Researcher: The starting design is a nanobody against the cold shock-like protein CspG.

Target sequence: MSNSTTGLVKWFNEEKGFGFITQDNGGDDVFVHFRSITSDGFKTLAEGQKVSFEVEQGQKGLQAANVVAL

Starting nanobody: EVQLVESGGGLVQAGGSLRLFCAASGFTVSSRAMAWLRQAPGKRREWVALIYLLGDTDYADSVKDRFTISRDNAKNTVSLQMNSLKPEDTAIYFCARYIRGLNFLWGQGTQVTVSS

Folding the sequences together gives this model.
């Protein structure tokens, strides 16, 4: 069962490997870690990048899973 | 002047192990995301292992659980421990420093040859 949504990368620190996504639906910002990005190689996102993702409840708040750059 | 000098390559039997070293000068390895890439004959350069600034690591699926990237901040080096080597691991291995936007600065490389 899919609960995919979309958003824009608010910021992503390429060398630390994490950042935040602003959801299109107006919900809370969602944490994204490089391990959740589905690309091969060095996993990075650019500020303002449109993405699709699933929202999960993590230890410190919302986190993204299965992040795909659009 | 920023330099990366790789060493530790050589000829090894399949199933064997090697440890590669990368000596950095002109910057500290703890201040940058660092990587190992490789290029096999007739193939494009591919990423092998990455260590992010805060110490998280990631690996290409083909080497996962066999290779380990690490940093030694006191010696200003990055290393790649390679276990259970296979002939398809034969390549020139490059140490690399991340710059931005998927661009790297890399050294001259060290040859690893794995015999069957």
């Amino acid at each position: 069962m899919s609960n995919s949504t979309t958003g824009l990368v608010k910021w992503f620190n390429e060398e630390k490997g994490f950042g935040f996504i602003t959801q299109d639906n107006g919900g809370d910002d969602v944490f994204v870690h490089f391990r959740s990005i589905t690309s091969d190689g060095f996993k990075t996102l650019a500020e303002g990048q449109k993405v699709s993702f699933e929202v999960e409840q993590g230890q410190k708040g919302l986190q993204a899973a299965n992040v795909v750059a659009l | 002047e920023v330099q990366l000098v790789e060493s530790g390559g050589g000829l090894v039997q399949a199933g064997g192990s090697l440890r590669l070293f990368c000596a950095a000068s002109g910057f500290t390895v703890s201040s940058r995301a660092m990587a190992w890439l490789r290029q096999a004959p007739g193939k494009r350069r591919e990423w092998v292992a990455l260590i992010y600034l805060l110490g998280d690591t990631d690996y290409a699926d083909s080497v996962k659980d066999r290779f380990t990237i690490s940093r030694d901040n006191a010696k200003n080096t990055v290393s790649l421990q390679m276990n259970s080597l296979k002939p398809e691991d034969t390549a020139i291995y490059f140490c690399a420093r991340y710059i931005r936007g998927l661009n790297f600065l890399w050294g001259q490389g060290t040859q690893v040859t794995v015999s069957s």

How does it sit?

Modeller: The binder's CDR2 lies across the target's K16, G17, H33 and F34. CDR1 and CDR3 meet the target's E15, and several hydrophobic binder side chains gather around its F42. The structures are models, and every effect on binding is calculated from them, not measured. Numbering is sequential along each chain, not an antibody scheme.

Researcher: The binder's Y52 packs against the target's K16, G17, F34 and F42 and hydrogen-bonds to its K43 backbone. What does Y52E do?

Modeller: It is predicted to destabilize the complex greatly, and no reliable pose emerges. A charged carboxylate is probably a poor substitute for a ring among aromatic neighbours.

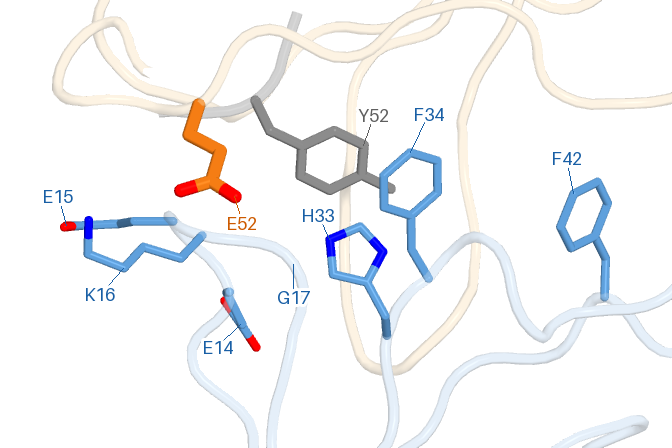
Y52E near target G17, F34 and F42, with the old side chain gray, the new one orange and target residues blue. The close-ups each come from a single predicted structure, whose polar contacts are dashed; the description keeps to bonds found in a majority of the models.

Researcher: What if Y52E comes with T57E and Y98R? T57's backbone bonds to target R35, while Y98 hydrogen-bonds to target E14 and packs against E14, E15 and F42.

Modeller: That scores far below the start, with no dependable placement. Y52E alone could account for it, so we learn little about the other two.

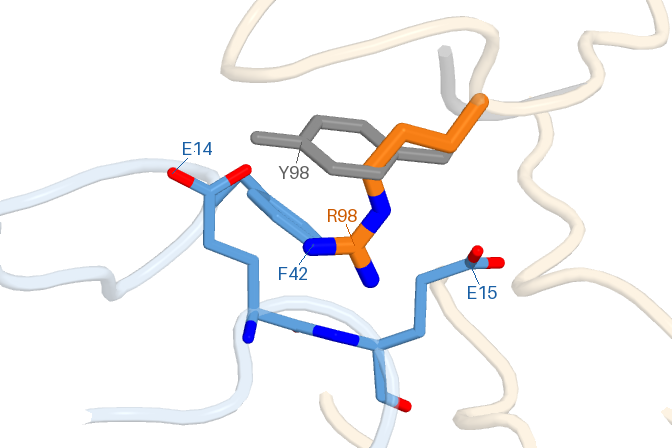
Y98R, overlaid on the earlier pose, near target E14, E15 and F42.

Researcher: And Y52L, L53R and D58V? L53 touches target E15 and K16, with a backbone bond to E15. D58 rests on target F34 and forms a salt bridge with K43.

Modeller: Together they are expected to hurt, and the pose is uncertain. Losing a ring and an ion pair could both contribute. The start remains the working design.

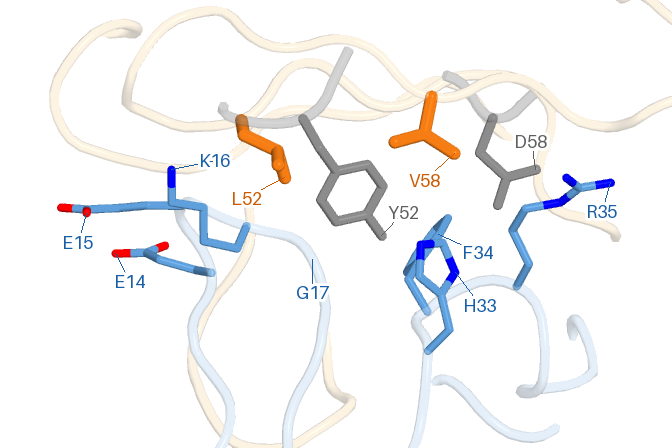
Y52L and D58V near target G17, F34 and R35.

Researcher: What about only L53I, at that contact with target E15 and K16?

Modeller: It is predicted to improve binding and becomes the working design. Isoleucine keeps the same contacts, while the binder's L54 and F104 lose theirs, so contacts don't explain the gain. Its branched side chain may steady the bonded backbone.

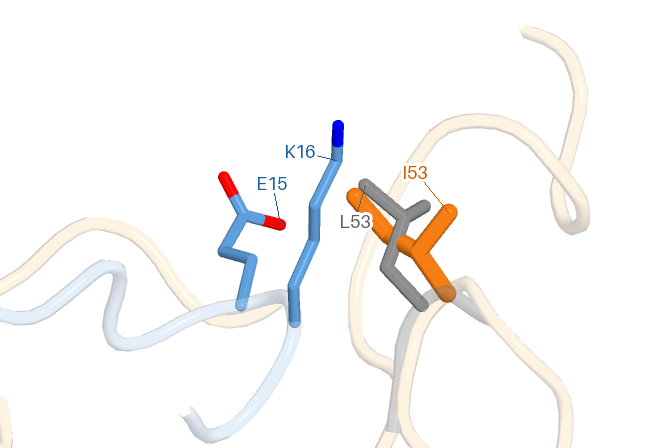
L53I beside target E15 and K16.

Researcher: Take A33L with G101R. A33 touches target E15 and bonds to it through the backbone; G101's backbone bonds to target E14.

Modeller: The pair is predicted to stabilize the complex, and both carry forward. The backbone bonds persist, and L33 also reaches target F42. Leucine may fill spare space while arginine complements the acidic patch, but their shares can't be separated.

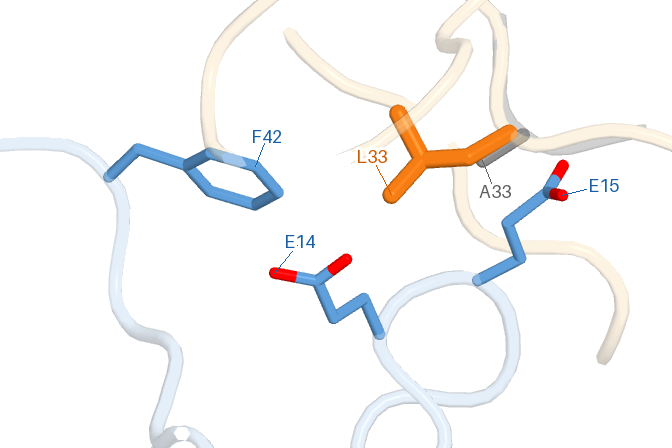
A33L near target E14, E15 and F42.

Researcher: How about Y52F and Y98F? Y52 now contacts target G17, F34 and F42, and Y98 still hydrogen-bonds to target E14.

Modeller: This design is predicted to bind much worse and has no trustworthy pose. Only the hydroxyls are removed, suggesting that at least one matters.

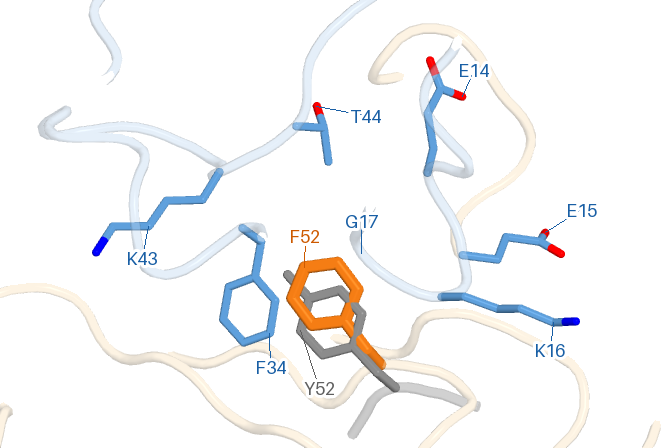
Y52F near target G17, F34 and K43.

Researcher: Suppose those tyrosines change through Y52H and Y98I, along with R100E. R100 only grazes target E14.

Modeller: The combination scores far below the working design, without a settled pose. Smaller side chains may leave gaps, and E100 could repel the target's E14.

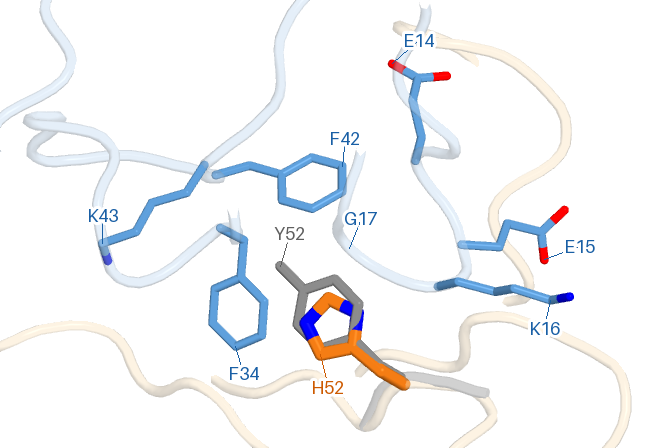
Y52H, overlaid on the earlier pose, near target G17, F34 and F42.

Researcher: In CDR1, R32 lies against target E15 and forms a salt bridge with it. What happens with R32W?

Modeller: It is predicted to impair binding severely. Tryptophan finds no lasting contact, and the binder's L33 loses its backbone bond to E15. The salt bridge probably helps anchor this loop.

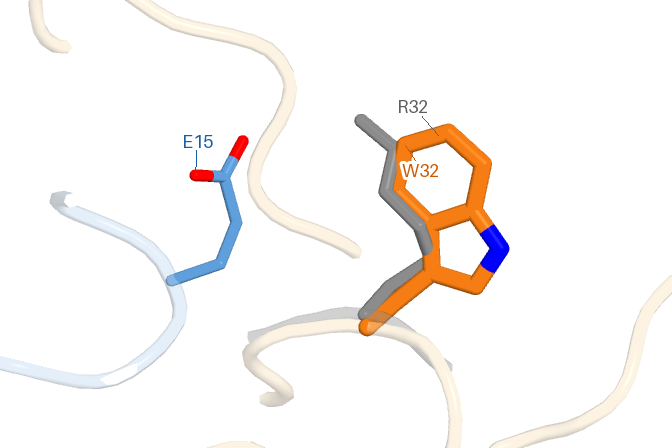
R32W beside target E15.

Researcher: And R32K, with a different positive group at that salt bridge?

Modeller: That is expected to hurt, though less. Lysine hardly reaches target E15. Charge alone seems insufficient; arginine's length and forked, hydrogen-bonding tip likely matter.

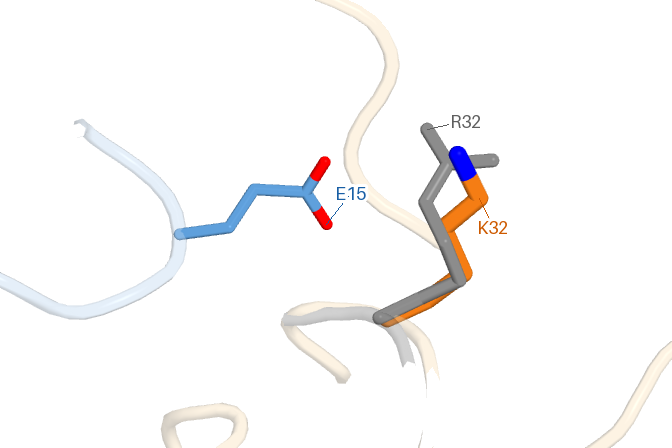
R32K beside target E15.

Researcher: What about I53Q with Y98W? I53 packs against target E15 and K16, and Y98 against E14, E15 and F42.

Modeller: They are predicted to destabilize the complex substantially. W98 keeps the tyrosine's contacts, but Q53 stops packing on E15, and the binder's W47 and Y52 lose target F42. The larger ring may disturb its neighbours, though either change could be responsible.

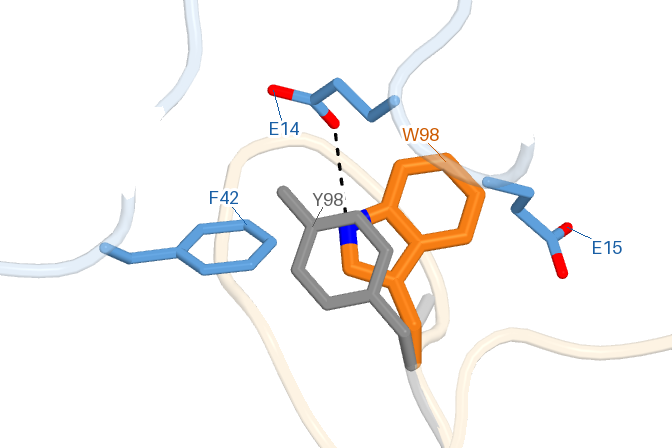
Y98W near target E14, E15 and F42.

Researcher: The binder's L50 sits against target F42. How does L50R fare?

Modeller: It scores below the working design. Arginine still touches F42 but brings its charge near the target's K43. That repulsion probably outweighs a new hydrogen bond from the binder's W47 to the target's D40 backbone.

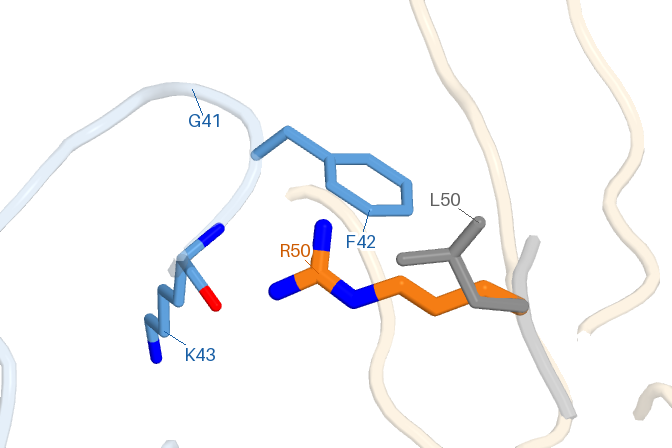
L50R near target G41, F42 and K43.

Researcher: And I53R alone, where isoleucine meets target E15 and K16?

Modeller: That design is predicted to bind worse. The backbone bond and packing survive, but arginine lies close to the target's positive K16, which likely offsets any attraction to E15.

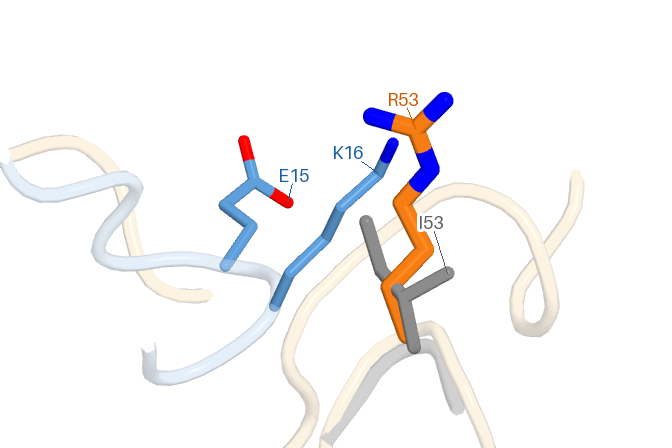
I53R beside target E15 and K16.

Researcher: Consider L50F, L102I and N103V. Both leucines contact target F42, while N103 has no consistent partner.

Modeller: The trio is expected to help and becomes the working design. F50 covers target G41 and F42, I102 just brushes F42 and T44, and V103 makes no stable contact. The binder's F104 regains F42 as Y52 loses it. Better aromatic packing is plausible, but no one change can take the credit.

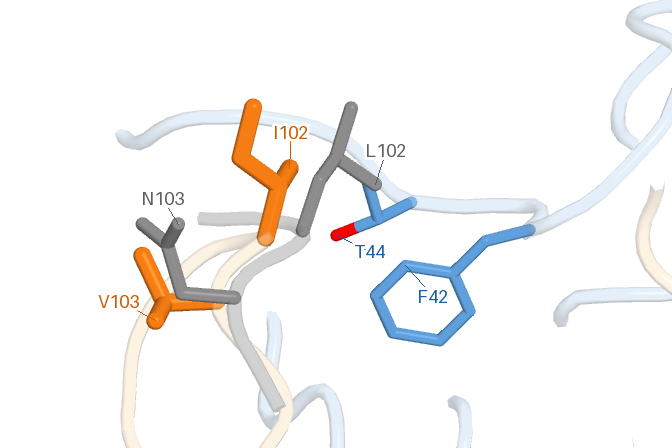
L102I and N103V near target F42 and T44.

Researcher: What of Y52L with T57E? Y52 now rests on target G17 and F34, and T57's backbone still bonds to target R35.

Modeller: They are predicted to impair binding sharply, leaving the pose unresolved. Leucine may not reproduce the ring's flat fit, and any pull between E57 and R35 seems unable to compensate.

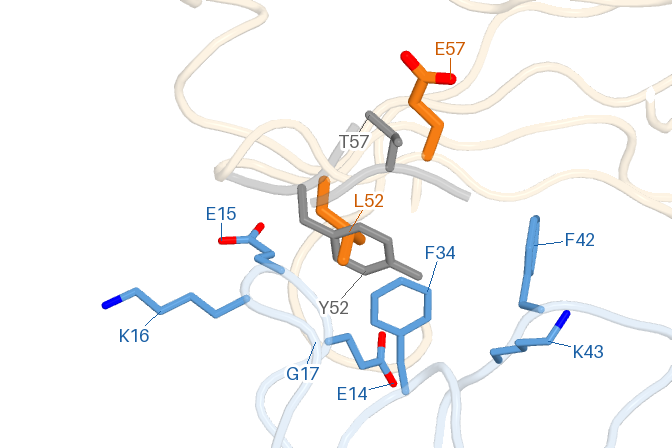
Y52L and T57E with target G17, F34 and F42.

Researcher: And D58N with F104D? D58 touches target F34 and pairs with K43; F104 packs against target F42.

Modeller: This scores far below the working design, with no convincing pose. One change removes a salt bridge and the other puts charge into a hydrophobic cluster. Either could be costly.

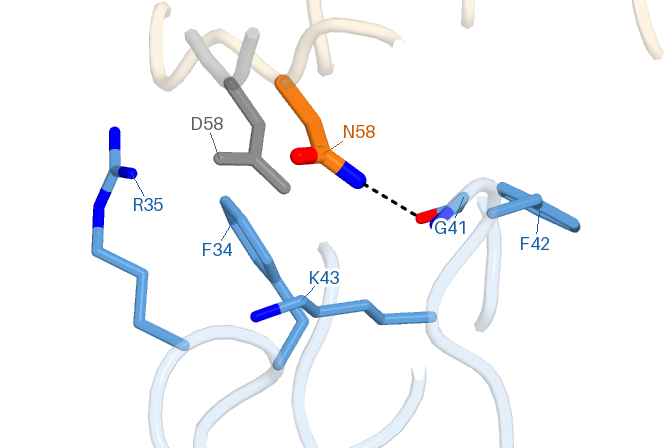
D58N near target F34, R35 and K43.

Researcher: How do F50I, Y52F and Y98W fare? F50 touches target G41 and F42, Y52 touches G17 and F34, and Y98 touches E14, E15 and F42.

Modeller: They are predicted to bind much worse, and their placement is unreliable. All three stay hydrophobic, so shape or a lost hydroxyl may be the problem.

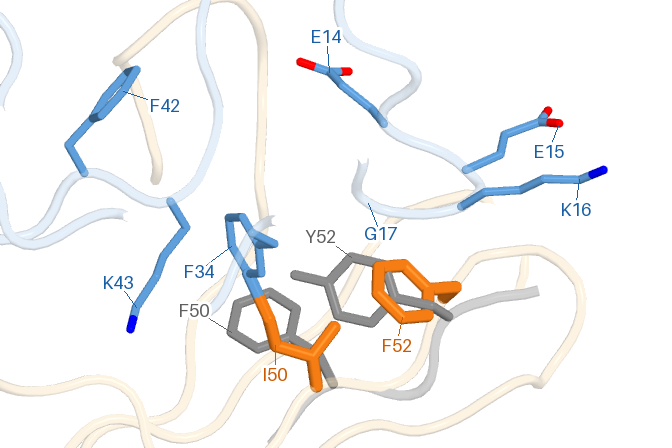
Y52F and F50I near target G17, F34 and F42.

Researcher: Which design is best overall?

Modeller: The one carrying A33L, L50F, L53I, G101R, L102I and N103V. It is predicted to bind much better than the start, with a confidently modelled interface in which R101 forms a salt bridge with target E14.

Final sequence: EVQLVESGGGLVQAGGSLRLFCAASGFTVSSRLMAWLRQAPGKRREWVAFIYILGDTDYADSVKDRFTISRDNAKNTVSLQMNSLKPEDTAIYFCARYIRRIVFLWGQGTQVTVSS

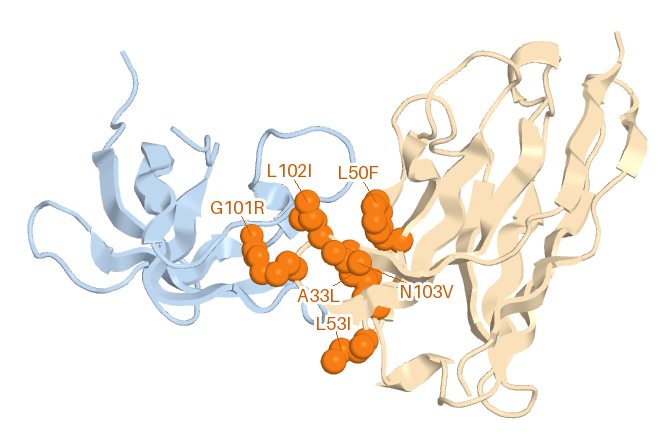
The final complex, with the target pale blue, the binder pale orange and side chains that differ from the start as orange spheres.

Researcher: So what does this target want from a binder?

Modeller: The predictions favor arginine at binder position 32 for the target's E15, and isoleucine at 53 beside E15 and K16. They favor hydrophobic side chains around the target's F42, supplied here by L33, W47, F50, Y98 and F104. The best design also pairs R101 with target E14 and D58 with target K43, though neither is tested alone.

Keep the tyrosines at 52 and 98: every design replacing either scores lower, although only Y52E is isolated. Avoid arginine at 50 or 53, where it approaches the target's lysines, and treat even similar-looking swaps, such as lysine at 32, with caution.